Student: The target is a DUF559 domain-containing protein from Alphaproteobacteria: MGDWLKQRAKEMRHEPVLYERRLWKLLRDRRLGGLKFRRQFTIGRYIVDFICFRHRLIVEADGPQHEDRAQDAARDKWLTEQGFRVLRFPNQQIENRRDEVIATILAAAEAKVTRD

The starting binder is this nanobody: QVQLVESGGGPVEAGGSLRLSCAASGRNVSLYSLAWFRQAPGKEREFLSVLGPSGEVTSIADSVKGRFTMSRDPAKITVYLQMNGLKPEDTAVYYCAAILISGSTTTAGLTVRTDWGQGTQVTVSS

A model of the two together, with the target as the first chain:
Amino acid sequence: MGDWLKQRAKEMRHEPVLYERRLWKLLRDRRLGGLKFRRQFTIGRYIVDFICFRHRLIVEADGPQHEDRAQDAARDKWLTEQGFRVLRFPNQQIENRRDEVIATILAAAEAKVTRD
Amino acid sequence: QVQLVESGGGPVEAGGSLRLSCAASGRNVSLYSLAWFRQAPGKEREFLSVLGPSGEVTSIADSVKGRFTMSRDPAKITVYLQMNGLKPEDTAVYYCAAILISGSTTTAGLTVRTDWGQGTQVTVSS
Repeated sequence: MGDWLKQRAKEMRHEPVLYERRLWKLLRDRRLGGLKFRRQFTIGRYIVDFICFRHRLIVEADGPQHEDRAQDAARDKWLTEQGFRVLRFPNQQIENRRDEVIATILAAAEAKVTRD
Repeated sequence: QVQLVESGGGPVEAGGSLRLSCAASGRNVSLYSLAWFRQAPGKEREFLSVLGPSGEVTSIADSVKGRFTMSRDPAKITVYLQMNGLKPEDTAVYYCAAILISGSTTTAGLTVRTDWGQGTQVTVSS
């Protein structure tokens, strides 16, 4: 039991870093359409993976487990109140469909988001 | 949702040119970004270019920069991919995609809808 838990904890610590790092390779140094993203940025009481202020767009790797949906909802509500929009990518999309990730981020940055 | 019809593919000799077309139709087509992708045999689908709803080309892949150009019909319902200096490694199925990004006043999360065309084959012989 103890060895399994230690191994699982190690896996959980590495997964977010791996996919977040893969996204950063796409976004760093204005590589993607000249967009300026800041990494691991603190805004209010939250830390976001990547944030572009000019387009008020947040981009995140959405890990395989998000078991606290209530915290996600509160965070998302607060970010909306600050004028930001959040684009999340499943880890498998980041790993296997980088073409779609790139095109989607570029489309979201240019989109005039329709609102109700 | 939009419907996409690609055309203009076919066989071509190395060094030649082709112009691919993608006709987009459907509700709110003017709100979509339009993109070109390709998939060569045994390879992952590769992003080539995207053109936003305003008509600006926002990116073009380094692998084709200087040889491929994306443009839009003034009527905004057809986009083109002009391909010059074609090489055997450009052999692929070329896909058009339409991407709609929408949001809500009550959530931060964006909703993404992507519609794909059927693809058109380009074959470059040496």

All structures and outcomes here are computed predictions, with no binding measured.

Does T to N at binder position 58 reduce predicted affinity?

Tutor: Yes, predicted affinity falls sharply. T58, in CDR2, rests against target E110. With asparagine there is no reliable bound arrangement, so the cause is unclear.

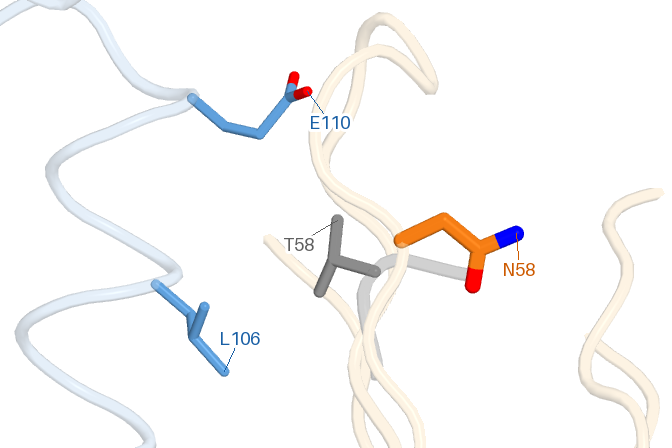
T to N at position 58, with the old side chain gray, the new one orange, and target L106 and E110 blue. Here and below, any dashes link polar atoms that lie close in one sampled model; the text goes by what most predictions agree on, which may be fewer bonds.

Student: Is the variant with L to M at position 110 predicted to bind more tightly than the starting design?

Tutor: No, modelled binding is much weaker. Binder L110, in CDR3, lies against R85 and L87 of a target strand and shares a backbone hydrogen bond with its V86. The methionine variant cannot be placed confidently.

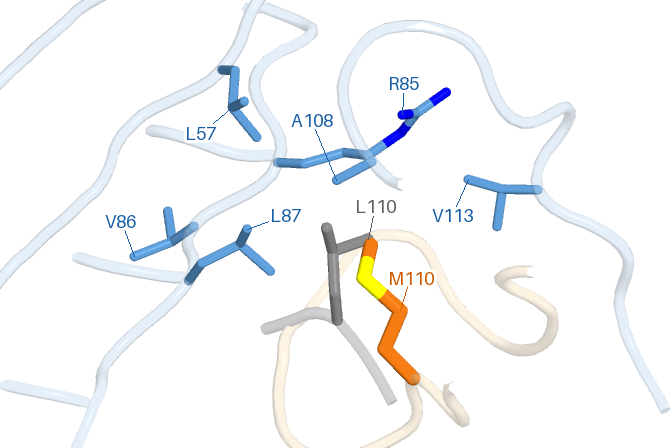
L to M at position 110, with target R85, V86 and L87.

Student: What does S to G at position 54 do to predicted affinity?

Tutor: It lowers it greatly. This CDR2 serine has no lasting target contact, and the variant docks uncertainly. Glycine may loosen the loop.

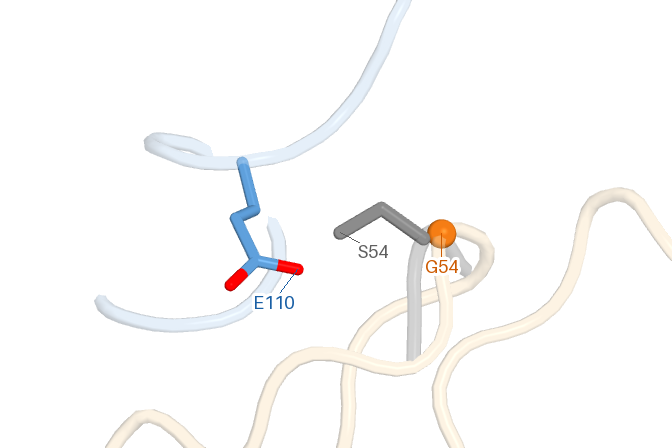
S to G at position 54, overlaid on the earlier pose, with target E110.

Student: Claim: T to R at position 105 gives a better predicted binder. Agree or disagree?

Tutor: Agree, it is predicted to bind better and becomes the best design so far. In CDR3, threonine leans on target R115, whereas arginine only grazes it. The benefit may be indirect, since binder S102 gains a hydrogen bond to T114 in the target's C-terminal loop.

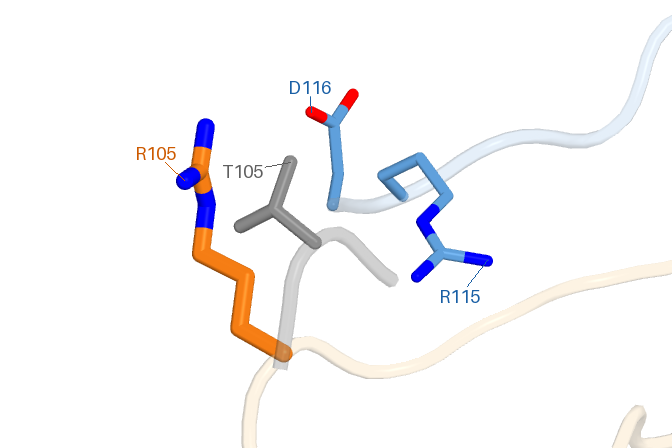
T to R at position 105, with target R115 and D116.

Student: Does L to N at position 110 reduce predicted affinity?

Tutor: Yes, computed affinity drops steeply. Asparagine hydrogen-bonds to target R85 and V86 but lacks leucine's backbone pairing and packing with V86. Binder S102 and G103 also lose their bonds to target T114, and binder R45 its salt bridge to target E100. The new polar contacts apparently cannot compensate.

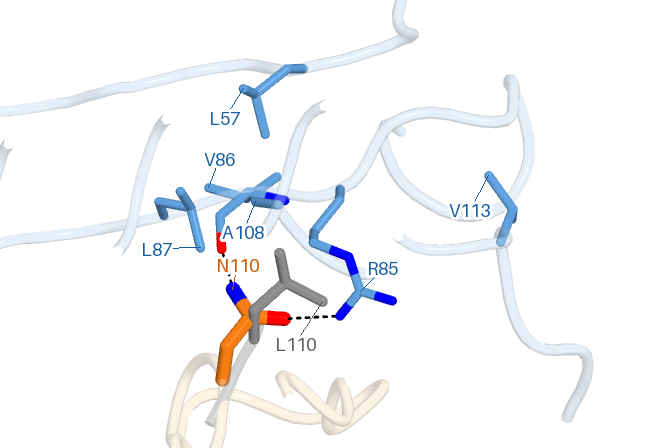
L to N at position 110, with target R85, V86 and L87.

Student: Take L to T at 31, P to L at 53, S to R at 102 and R to G at 105 together. Is predicted binding tighter than for the best design so far?

Tutor: No, it is predicted to be far weaker. Beforehand, binder L31 and S102 contact target T114, P53 meets target A111, and R105 brushes target R115. No dependable complex emerges afterward, and no single replacement can be blamed.

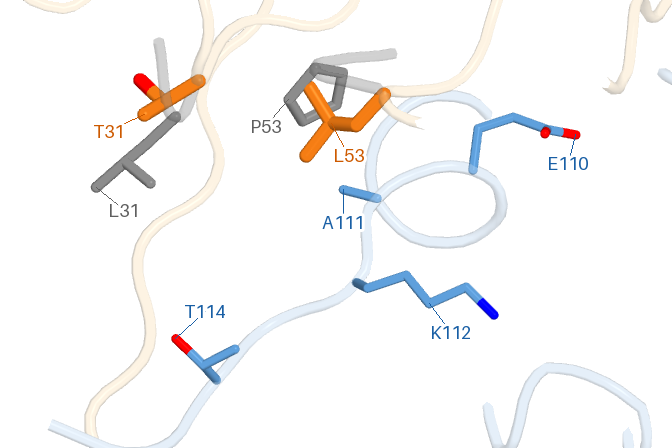
P to L at position 53 and L to T at 31, with target A111 and T114.

Student: What does T to D at position 58 do to predicted affinity?

Tutor: It lowers it severely. Threonine lightly touches target E110, while the variant has no trustworthy placement. Aspartate could repel that glutamate, although neutral asparagine also fares badly, so charge cannot be the whole explanation.

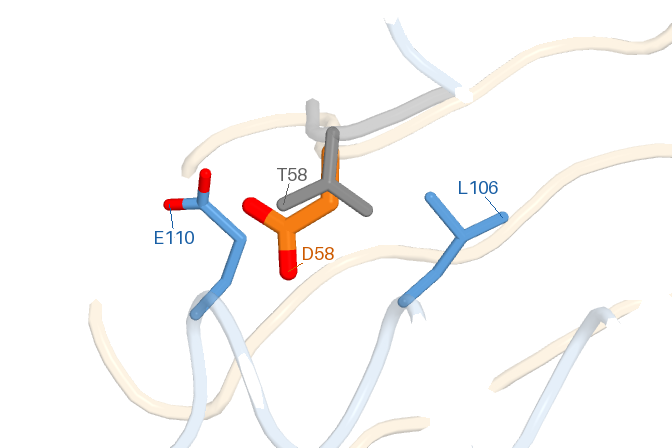
T to D at position 58, overlaid on the earlier pose, with target L106 and E110.

Student: Claim: S to T at position 104 improves predicted binding. Agree or disagree?

Tutor: Disagree; modelled binding is much worse. This CDR3 residue trades a faint contact with target R115 for one with D116, and binder S102 loses its bond to target T114. Threonine's branching may disturb the loop.

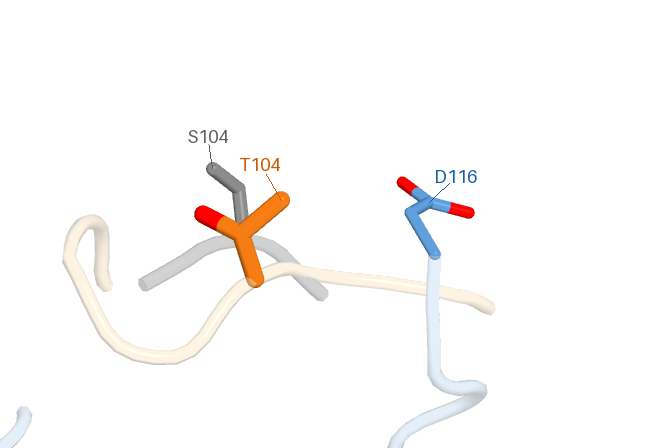
S to T at position 104, with target D116.

Student: With binder R105 now present, does L to M at position 110 reduce predicted affinity?

Tutor: Yes, predicted affinity again falls heavily. Methionine preserves leucine's strand contacts, yet binder S102 and G103 lose their hydrogen bonds to target T114. Side-chain shape here may influence how the rest of CDR3 sits.

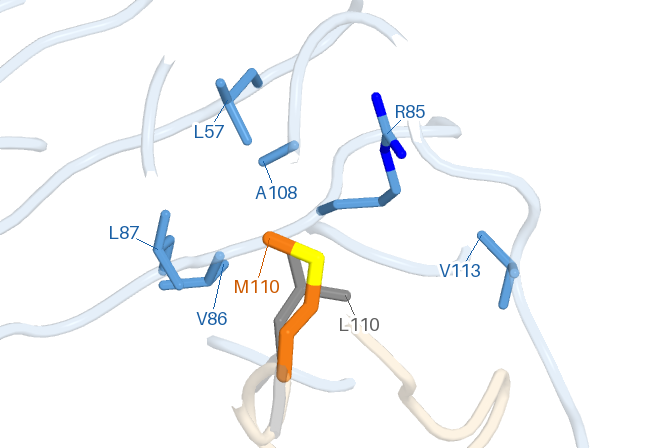
L to M at position 110, with target R85, V86, L87 and V113.

Student: Is the variant with L to K at position 110 expected to bind more tightly?

Tutor: No, expected binding is far weaker, with no convincing docking. Lysine would bring positive charge beside target R85 and the hydrophobic V86 and L87, plausibly a poor substitute for leucine.

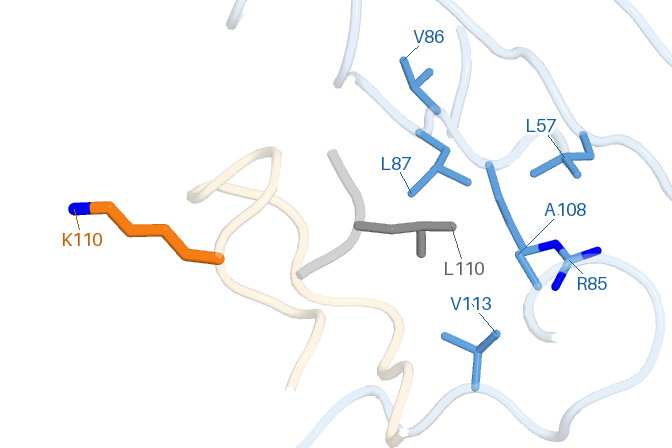
L to K at position 110, overlaid on the earlier pose, with target R85, V86 and L87.

Student: What do P to D at 53, T to H at 58, S to G at 102 and L to M at 110 together do to predicted affinity?

Tutor: They lower it greatly. The original residues touch target A111, E110, T114 and the strand, respectively; the variant's placement is uncertain. Methionine is harmful alone, but the others may contribute.

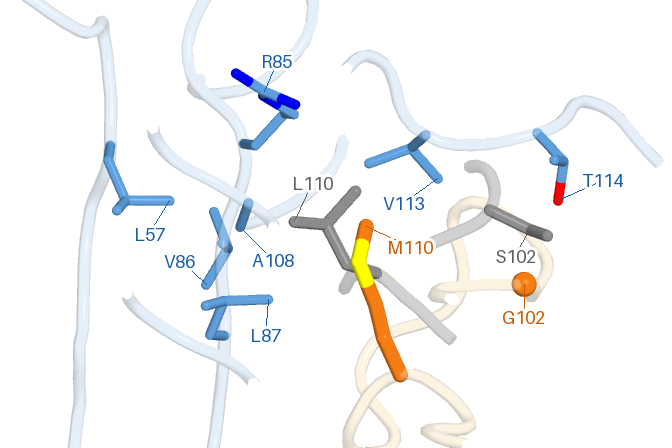
L to M at position 110 and S to G at 102, with target R85, V86, L87 and T114.

Student: Claim: S to V at position 104 makes a better predicted binder. Agree or disagree?

Tutor: Disagree; computed binding is much worse, and the complex is unreliable. Serine only skims target R115. Both valine and threonine branch next to the backbone, suggesting that this loop tolerates such branching poorly.

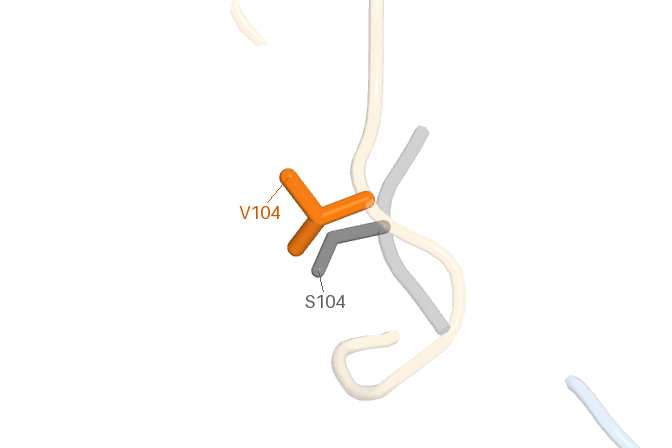
S to V at position 104, with no target residue near enough to draw.

Student: Does T to K at position 58 reduce predicted affinity?

Tutor: No, predicted affinity increases, making this the best design so far. Where threonine hardly reaches target E110, lysine lies against it and forms a salt bridge. Its length and positive charge, which asparagine and aspartate lack, probably help, even though binder R45 loses salt bridges to target D99 and E100.

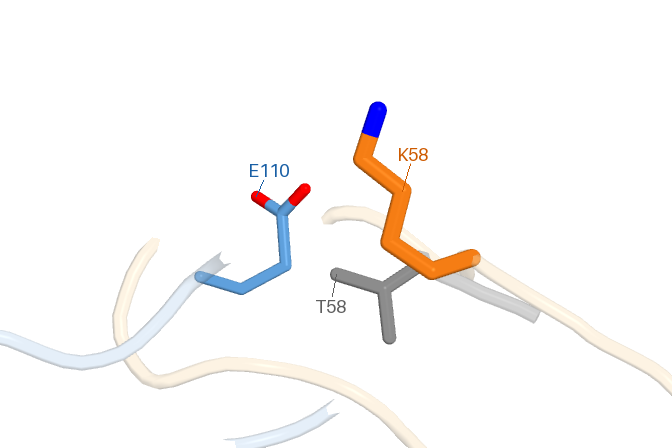
T to K at position 58, with target E110.

Student: Is the variant with L to Y at position 110 predicted to bind more tightly?

Tutor: No, predicted binding is much weaker. Leucine nestles among target R85, V86, L87 and V113, whereas the tyrosine variant finds no clear fit. Its ring may be too bulky.

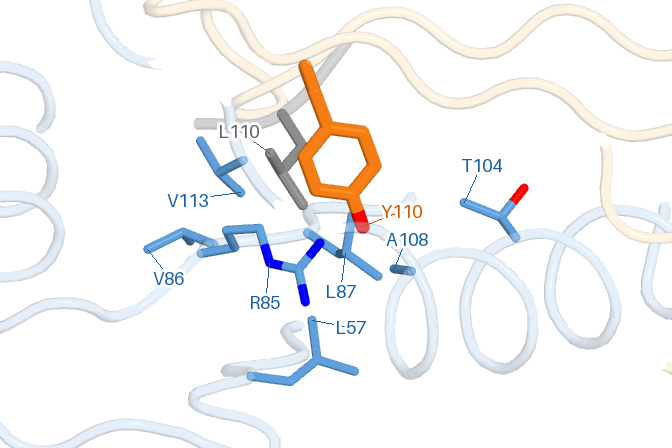
L to Y at position 110, with target R85, V86, L87 and V113.

Student: What do S to R at 102, A to G at 108, G to S at 109 and T to I at 114 together do to predicted affinity?

Tutor: They raise it, and all four CDR3 replacements are kept. Binder position 102 exchanges its hydrogen bond to target T114 for a salt bridge with the acidic D116. Binder S109 sits more closely against target D76, and I114 reaches target E100, where threonine had no steady contact. Binder G108, however, gives up alanine's backbone bonds to target T80 and V86. The credit belongs to the combination.

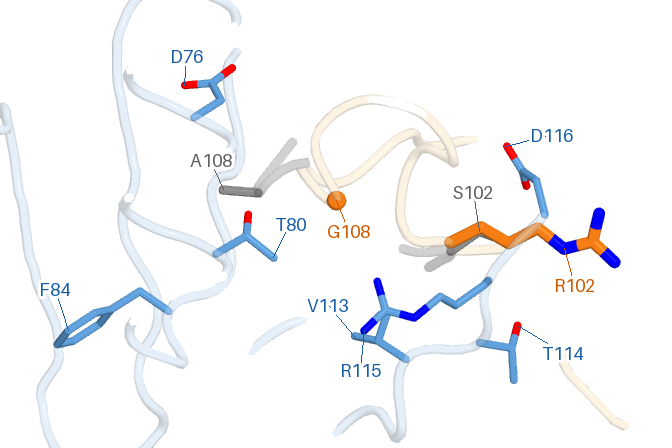
A to G at position 108 and S to R at 102, with target D76, T80, T114 and D116.

Student: Claim: combining S to I at 33, V to I at 50, I to V at 101 and L to N at 110 improves predicted binding. Agree or disagree?

Tutor: Disagree; it is predicted to bind worse. The new isoleucines add contact around target A107, while V101 trades that residue for target R85. Binder N110 again loses the backbone pairing, and binder F47 and S59 lose packing along the target helix. Asparagine is a suspect, though its share is not isolated.

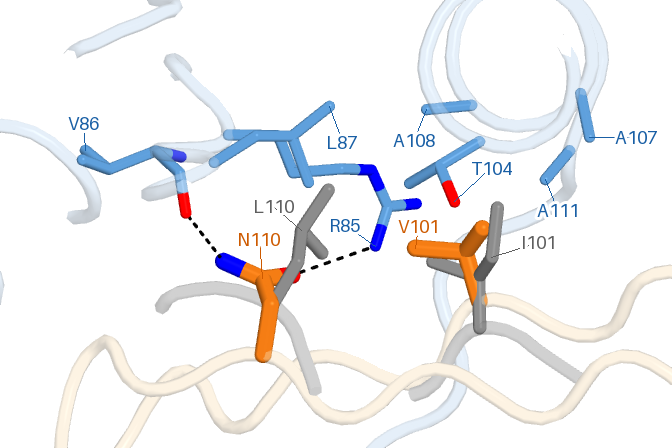
L to N at position 110 and I to V at 101, with target R85, V86, A107 and A108.

Student: Does V to N at position 57 reduce predicted affinity?

Tutor: No, predicted affinity holds about steady, and the replacement is not kept. In CDR2, asparagine meets target E110 where valine has no stable contact, apparently adding little.

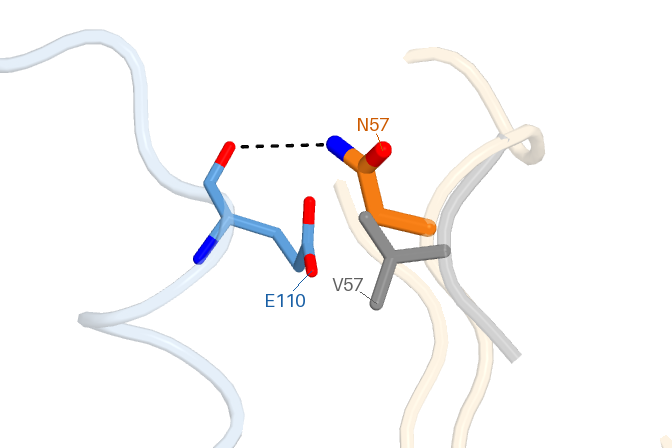
V to N at position 57, with target E110.

Student: Which design is best overall?

Tutor: The one carrying K58, R102, R105, G108, S109 and I114, predicted to bind far better than the start and with a confidently modelled interface: QVQLVESGGGPVEAGGSLRLSCAASGRNVSLYSLAWFRQAPGKEREFLSVLGPSGEVKSIADSVKGRFTMSRDPAKITVYLQMNGLKPEDTAVYYCAAILIRGSRTTGSLTVRIDWGQGTQVTVSS

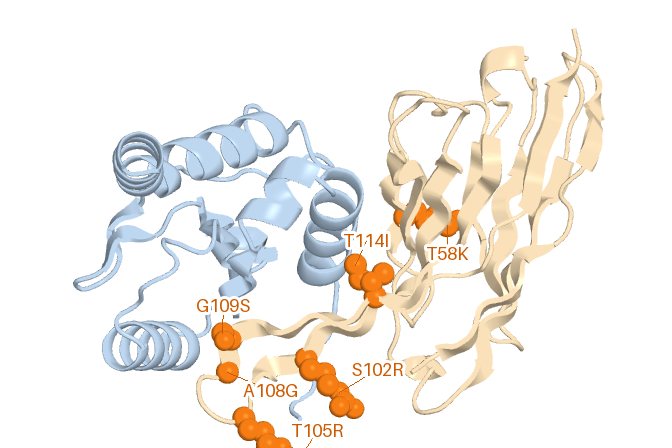
The final complex, with the target pale blue, the binder pale orange and the changed side chains as orange spheres.

Student: What does this target want from a binder?

Tutor: The predictions favor hydrophobic binder residues F37, F47, V50, I99 and I101 along the target helix from D99 to A108. They especially favor leucine at binder position 110, with its backbone paired to target V86.

They also favor positive side chains near target acids: binder R102 and R105 by D116, R45 by D99 and E100, and K58 near E110, although that last salt bridge is absent from the final model.

They argue against methionine, asparagine, lysine or tyrosine at binder position 110, threonine or valine at 104, asparagine or aspartate at 58, and glycine at 54.